The site on this DUF3291 domain-containing protein posed a mixed chemical problem for an antibody Fv. Its helices and loops placed charged and polar side chains, which are costly to strip of water without a partner, beside small residues that offer little surface to grip. All structures and outcomes described here were computed, and none has been tested experimentally.

Target sequence: MTHISATRLHVRSKLYFLQFQIYVLRCWLQLKRSKGFRGGILGGDAQGGAWTITLWDSDADMRAFRNSGAHRGAMPHLLNWCDEASYAHWTAEAPAIPSMEEAHQRVSTSGKISKVNHPSAAQAAGRTVSEGLPRVGLTLKPRA

Starting Fv: VH: QVQLQESGAEVMKPGASVKISCKATGYTFKKDVIEWVKQRPGHGLEWIGEIFSLNGETYYNEKFKGKATFTADTSSNTAYMQLSSLTSEDSAVYYCARTHKGKIYWGQGTTLTVSS VL: DIELTQSPATLSVTPGDSVSLSCRASQSIYYSLHWYQQKSHESPRLLIKYANALESGIPSRFSGSGSGTDFTLSINSVETEDFGMYFCQQSLKRPRTFGGGTKLEIK

Folding the sequences together gives this model.
Amino acid sequence: MTHISATRLHVRSKLYFLQFQIYVLRCWLQLKRSKGFRGGILGGDAQGGAWTITLWDSDADMRAFRNSGAHRGAMPHLLNWCDEASYAHWTAEAPAIPSMEEAHQRVSTSGKISKVNHPSAAQAAGRTVSEGLPRVGLTLKPRA
Amino acid sequence: QVQLQESGAEVMKPGASVKISCKATGYTFKKDVIEWVKQRPGHGLEWIGEIFSLNGETYYNEKFKGKATFTADTSSNTAYMQLSSLTSEDSAVYYCARTHKGKIYWGQGTTLTVSS
Amino acid sequence: DIELTQSPATLSVTPGDSVSLSCRASQSIYYSLHWYQQKSHESPRLLIKYANALESGIPSRFSGSGSGTDFTLSINSVETEDFGMYFCQQSLKRPRTFGGGTKLEIK
Repeated sequence: MTHISATRLHVRSKLYFLQFQIYVLRCWLQLKRSKGFRGGILGGDAQGGAWTITLWDSDADMRAFRNSGAHRGAMPHLLNWCDEASYAHWTAEAPAIPSMEEAHQRVSTSGKISKVNHPSAAQAAGRTVSEGLPRVGLTLKPRA
Repeated sequence: QVQLQESGAEVMKPGASVKISCKATGYTFKKDVIEWVKQRPGHGLEWIGEIFSLNGETYYNEKFKGKATFTADTSSNTAYMQLSSLTSEDSAVYYCARTHKGKIYWGQGTTLTVSS
Repeated sequence: DIELTQSPATLSVTPGDSVSLSCRASQSIYYSLHWYQQKSHESPRLLIKYANALESGIPSRFSGSGSGTDFTLSINSVETEDFGMYFCQQSLKRPRTFGGGTKLEIK
């Protein structure tokens, strides 16, 4: 079984954009070296939301990535940088990267809101996605 | 159990204004999206717009800008829609719907009749 | 605005029949289509969200399929309580829009 994670983050102000982009780069480097990582997508939506979809051999491998390194170090700052944060996790039989359409559907139907310190009105109301569909920006590969 | 109670049926003259209320019971909705929908016989459903109860942010269908005005009072769990400069085209059933965390609740509808 | 066209306008069936209702969007809305039932003198009732996700409390004889521009609501073995109006609604873009409806009536 392949474990899939889709995450959407929206930065609440241009003041945090550079810091957020540095976080994305550092986490991307960490991801490529992570045990059980099998590939993914970075994308964006028209409202400025950043989408990350990752494939894992196990839930444990995904949690180990999340709780270590650059990702762990960034987590307290994301509470202040973002006004929207949501995610969905699911499994599939084949290790295939889902389409952005499927990821959007999964987050829309069964996604969960992550805590942020300054939620937008949409986040406060429980909306997990913005208007429009996310588009692929970059495909991620594990280190060879 | 959540119930949405809209204000009762209204009969109005052209040129008047009316304010339709939508009150939630069973929960305190402080972080909701409240949407308004118009339904005329033979005309299906039209989305009028939405208001976020947390901060009063509104989005209107362009067709209803200047016609409809939304407000929300979180202390009374009530959302309002005011319709101004009424004409016979405003005769319809008006629904409110409240959405929180993917759950949607509909009011019973308010029938508005505008006649000379 | 995204226009939704439903067909047929009316569908007459006998209880126990299986039926399919169509909704077509004027541009791709991916999976952002929802199905509602409305019985006479009642408020709309959400059946299916995001093309194919059954809302809790809705009988499993209801199912949805499609993506992009073409969507189908299927009812396996129609029951007497299923007669009424069915609307599709898109949530991809503001303004939200509804189809014109399909009336499901007893033959």

Residues were numbered sequentially along each chain, not by an antibody convention. Each design was made from, and compared with, the best design so far, termed the template.

## Design 1: heavy-chain T99E

Heavy-chain T99, in CDR-H3, had no stable contact with the target. T99E was predicted to make binding stronger and was carried forward. The glutamate formed a salt bridge with target R127, as did heavy-chain E35. Since heavy-chain E50 already paired with this arginine, the mutation probably extended an acidic pocket around it, perhaps also offsetting the nearby positive charges of light-chain R94 and R96.

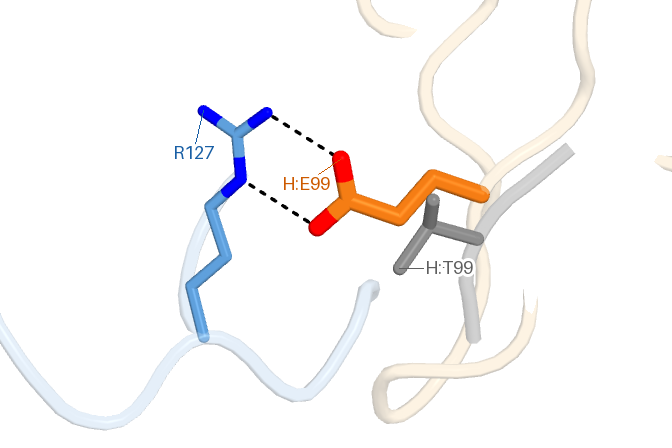
Heavy-chain T99E and target R127, with the old side chain in gray, the new one in orange and the target in blue. Each close-up shows one of several predicted models, with close polar atoms joined by dashes; a bond that most other predictions lack is treated as absent in the text.

## Design 2: heavy-chain K31M/H100V

Heavy-chain K31 (CDR-H1) rested against target A124, and heavy-chain H100 (CDR-H3) against target A125. In the predictions, K31M/H100V underperformed the template, and it was dropped. M31 still met A124 and heavy-chain E99 gained packing with target R127, but V100 only grazed A125. Valine may have been too short, although an effect of removing the lysine could not be excluded.

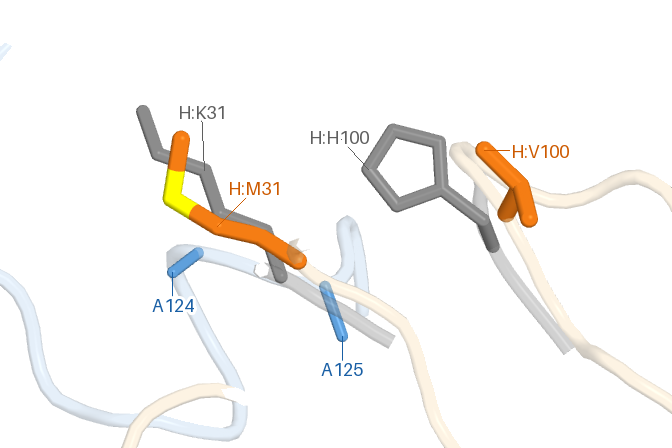
Heavy-chain K31M/H100V with target A124 and A125.

## Design 3: heavy-chain V33L/E50P

Heavy-chain V33 (CDR-H1) lay against target R127, with which heavy-chain E50 (CDR-H2) formed a salt bridge. The affinity of the V33L/E50P variant was estimated to be far lower than that of the template, which was retained. P50 made no lasting contact, L33 met target A125 instead of R127, and packing was rearranged along the target's alanine-rich helix. The lost salt bridge was a likely cause, but the bulkier leucine or a backbone strained by proline could have contributed.

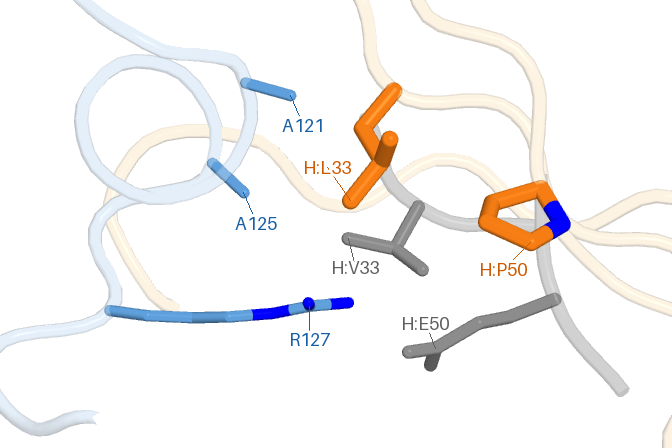
Heavy-chain V33L/E50P with target A121, A125 and R127.

## Design 4: heavy-chain H100L/G102K

In CDR-H3, heavy-chain H100 contacted target A125, while heavy-chain G102 had no persistent partner. The computed outcome for H100L/G102K was a gain, and this design became the template. L100 kept the A125 contact, plausibly because leucine has more reach than valine and suits an alanine methyl group. K102 lay along target T128 and hydrogen-bonded to it and to the backbone of target S108. The long lysine appeared to recruit polar groups that glycine had left unused, though neither mutation was evaluated alone.

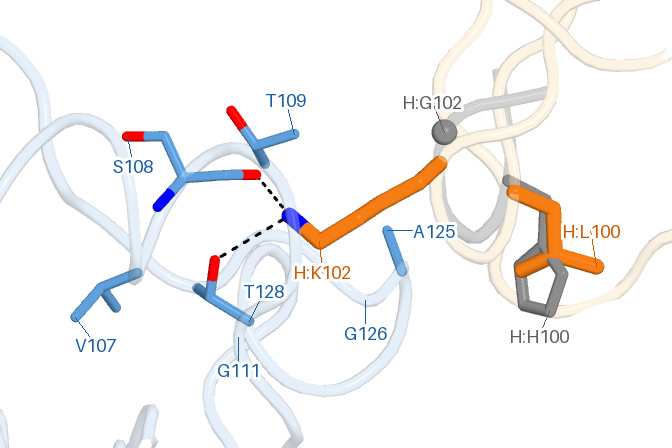
Heavy-chain H100L/G102K with target residues including S108, A125 and T128.

## Design 5: light-chain Y31S/Y50H

Light-chain Y31 (CDR-L1) covered target E101 and Q105. Light-chain Y50 (CDR-L2) contacted target S108 and T109 and made a backbone hydrogen bond to Q105. Y31S/Y50H had no appreciable predicted effect, and the template was unchanged. S31 touched only Q105, while H50 preserved the tyrosine's contacts and added a hydrogen bond to the S108 backbone. Either neither tyrosine was essential, or a loss and a gain cancelled.

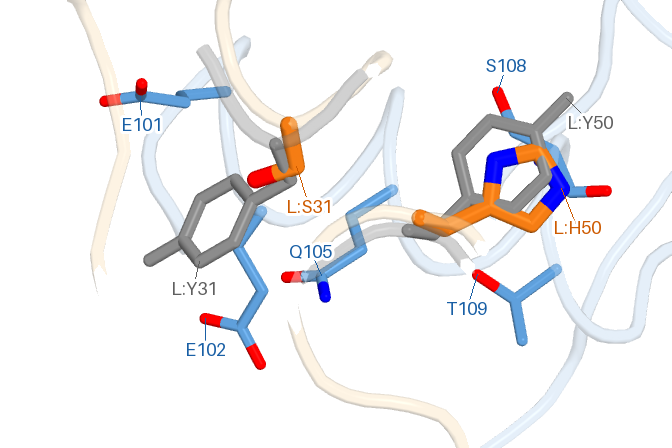
Light-chain Y31S/Y50H with target residues including E101, Q105, S108 and T109.

## Design 6: light-chain N52H

Light-chain N52, in CDR-L2, hydrogen-bonded to target Q105. N52H was predicted to leave binding about the same and was not adopted. The histidine had no consistent target contact, suggesting that the original bond was worth little, as is common when water can replace a partner.

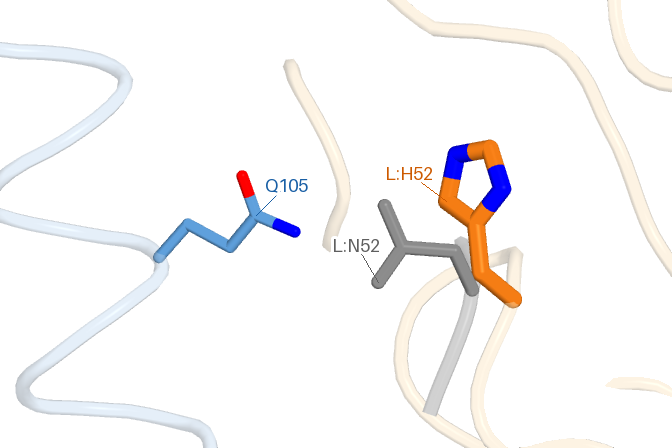
Light-chain N52H with target Q105.

## Design 7: light-chain Y31W/R96T

Light-chain Y31 lay over target E101 and Q105. Light-chain R96 (CDR-L3) sat near the like charge of target R127 and, in the starting model, had formed a salt bridge with target E131. Y31W/R96T fell far below the template in predicted binding and was discarded. W31 kept the tyrosine's partners, and T96 no longer engaged the target. These contacts did not explain the loss, since removing a repulsion would be expected to help. R96 may have mattered for its attraction to E131, or tryptophan may have fitted poorly.

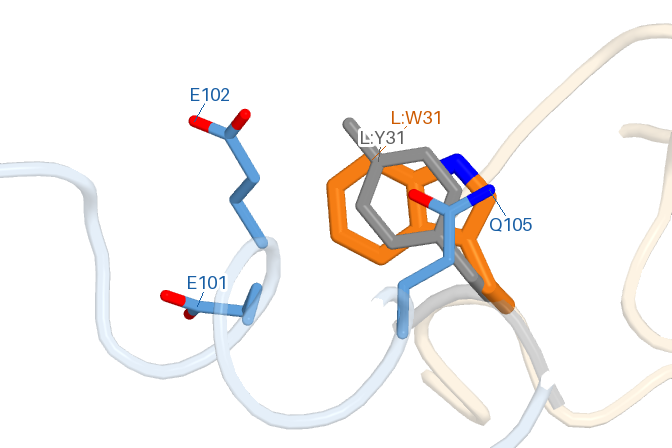
Light-chain Y31W with target E101, E102 and Q105.

## Design 8: light-chain Y30S/Y31H

In CDR-L1, light-chain Y30 contacted target E101 and L133, and light-chain Y31 contacted target E101 and Q105. The Y30S/Y31H variant's affinity was estimated to exceed that of the template, which it replaced. S30 retained both neighbors, H31 lay against Q105 and hydrogen-bonded to it, and light-chain S28 gained a hydrogen bond to E101. Smaller polar side chains probably let the loop pair with these target groups instead of merely covering them, but the two contributions were not separated.

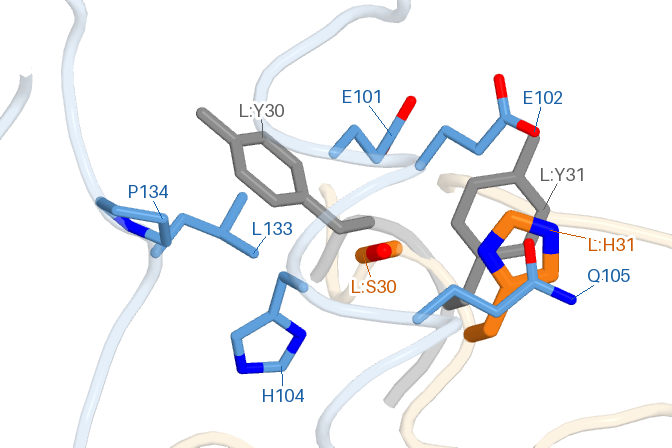
Light-chain Y30S/Y31H with target residues including E101, Q105 and L133.

## Design 9: light-chain L92Q

Light-chain L92, in CDR-L3, nestled against target G132 and L133 and shared a backbone-to-backbone hydrogen bond with G132. The modelled outcome for L92Q was a loss, so leucine was kept. Q92 maintained its interactions with G132 but not with L133. The bond from light-chain S28 to target E101 and the contact of light-chain K93 with G132 also disappeared. A polar amide was probably a poor partner for the nonpolar L133.

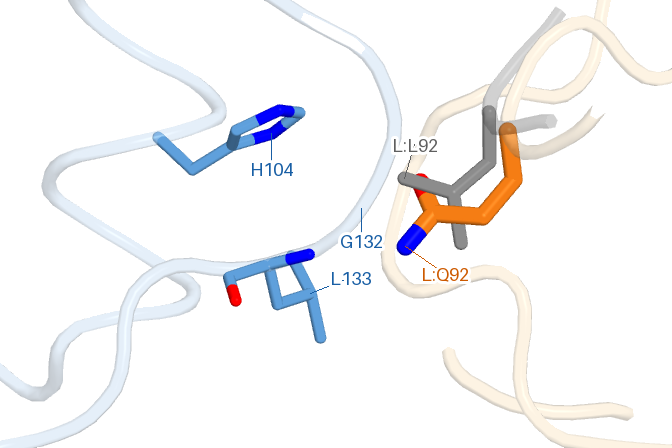
Light-chain L92Q with target H104, G132 and L133.

## Design 10: light-chain Y50H/L92N

Light-chain Y50 rested on target S108 and T109, and light-chain L92 on target G132 and L133. Y50H/L92N was predicted to be unfavorable and was not carried forward. H50 made the same contacts as tyrosine, whereas N92 kept only the backbone bond to G132. Light-chain S28, K93 and R96 lost their interactions with target E101, G132 and E131, respectively. The resemblance to L92Q, and the apparent tolerance of Y50H in design 5, pointed to position 92 as the likelier cause.

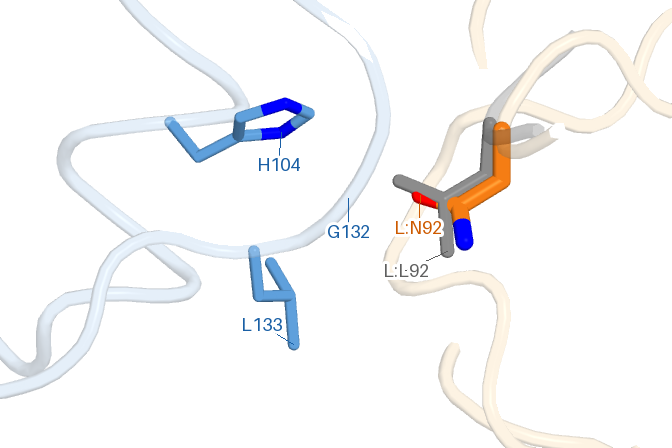
Light-chain L92N with target H104, G132 and L133.

## Design 11: light-chain S30H

Light-chain S30 touched target E101 and L133. S30H was predicted to weaken binding, and serine was retained. H30 kept both contacts and hydrogen-bonded to E101, while light-chain Y50 and N52 regained hydrogen bonds to target Q105. However, light-chain S28 lost its bond to E101, and light-chain K93 left target G132. The new bonds evidently did not compensate, perhaps because a ring at position 30 disturbed the loop's fit, consistent with the earlier gain when Y30 was among the residues replaced.

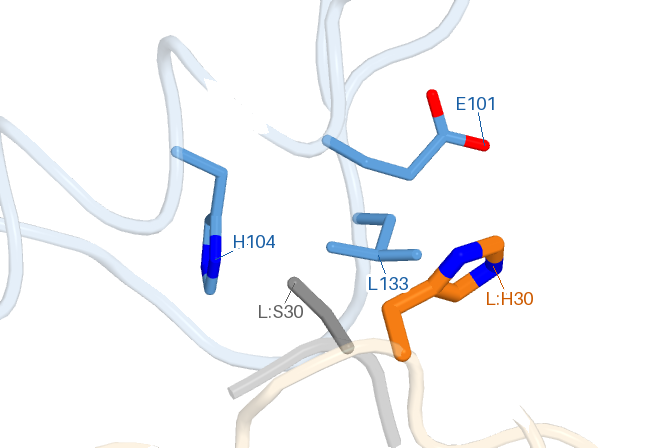
Light-chain S30H with target E101, H104 and L133.

## Design 12: light-chain L92I

In the template, light-chain L92 still bonded to the backbone of target G132 and contacted both G132 and L133. L92I roughly matched the template in the predictions and was not adopted. Isoleucine preserved all these interactions, although light-chain K93 again lost contact with G132. That contact therefore seemed dispensable, and nonpolar contact with L133 best distinguished leucine and isoleucine from the amides.

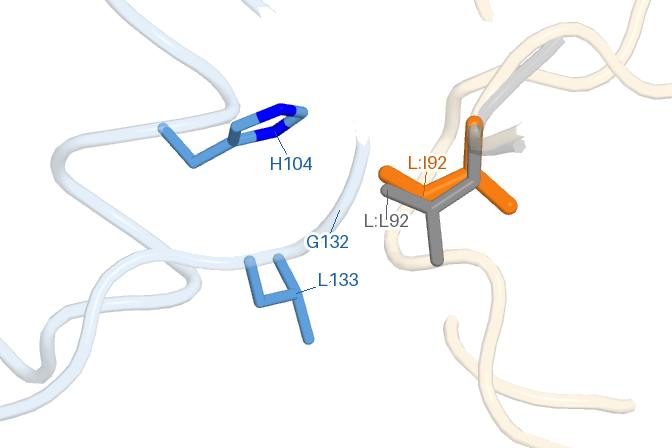
Light-chain L92I with target H104, G132 and L133.

## Design 13: heavy-chain L54F, light-chain Y50L

Heavy-chain L54 (CDR-H2) touched target A121, and light-chain Y50 lay on target S108 and T109. The L54F/Y50L variant's estimated affinity was close to that of the template, which stayed in place. F54 spread across target P119, S120, A121 and A124, and L50 kept the tyrosine's partners. The broader contact brought no net benefit, either because it was superficial or because Y50L offset it.

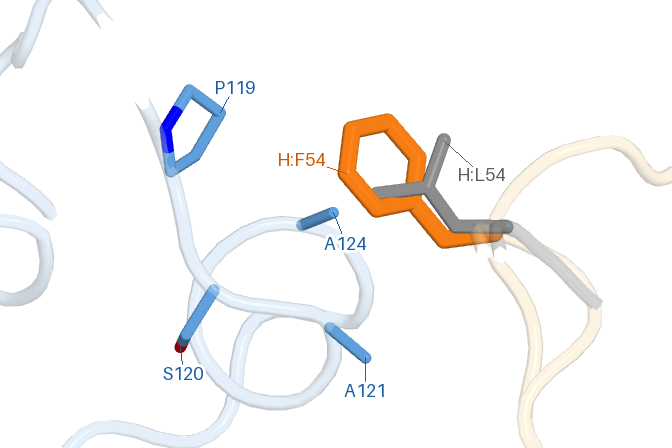
Heavy-chain L54F with target P119, S120, A121 and A124.

## Design 14: heavy-chain E50Y/K102L

Heavy-chain E50 formed a salt bridge with target R127, and heavy-chain K102 hydrogen-bonded to target T128 and the S108 backbone. The predicted outcome for E50Y/K102L was a large loss, and the pair was rejected. Y50 contacted target A121 instead, L102 found no stable partner, and the binding pose shifted, with heavy-chain V33 leaving R127. Removing polar anchors probably allowed this slippage, although their individual shares were unresolved.

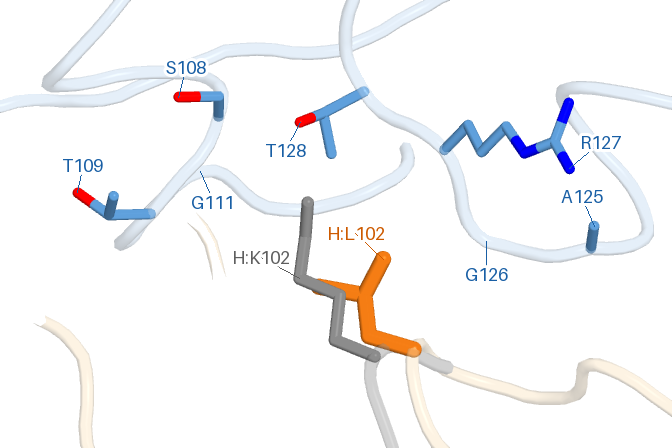
Heavy-chain K102L with target residues including S108, R127 and T128.

## Final design and site preferences

The best design overall was design 8, which carried heavy-chain T99E/H100L/G102K and light-chain Y30S/Y31H. It was predicted to bind far better than the starting Fv, with a confidently modelled interface.

Final Fv: VH: QVQLQESGAEVMKPGASVKISCKATGYTFKKDVIEWVKQRPGHGLEWIGEIFSLNGETYYNEKFKGKATFTADTSSNTAYMQLSSLTSEDSAVYYCARELKKKIYWGQGTTLTVSS VL: DIELTQSPATLSVTPGDSVSLSCRASQSISHSLHWYQQKSHESPRLLIKYANALESGIPSRFSGSGSGTDFTLSINSVETEDFGMYFCQQSLKRPRTFGGGTKLEIK

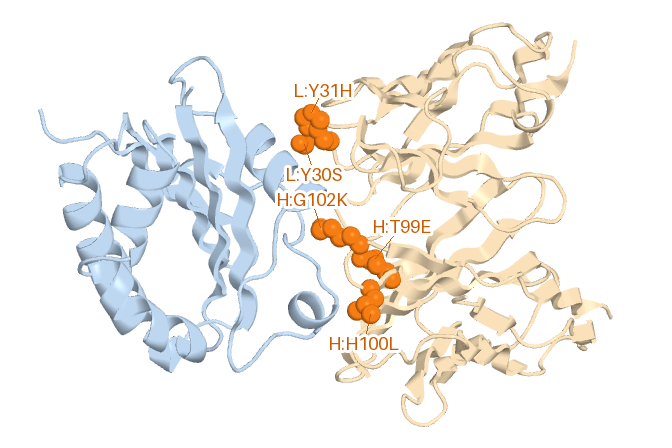
The final complex, with the target in pale blue, the Fv in pale orange and the side chains that differ from the start as orange spheres.

The predictions favored acidic side chains around target R127, supplied by heavy-chain E35, E50 and E99. They also favored a long hydrogen-bond donor at heavy-chain 102, reaching target S108 and T128, together with leucine at heavy-chain 100 against target A125. In the light chain, a small residue at 30 with histidine at 31 suited target E101 and Q105, and leucine or isoleucine at 92 suited target L133. Light-chain R94 and R96 paired with target E131 in the final model despite their proximity to R127. Light-chain 50 and 52 and heavy-chain 54 appeared tolerant of the substitutions tried.

The predictions argued against polar amides at light-chain 92 and a ring at light-chain 30. The largest predicted losses came from paired mutations that removed heavy-chain E50 or light-chain R96, favoring retention of the charged network around target R127 and E131.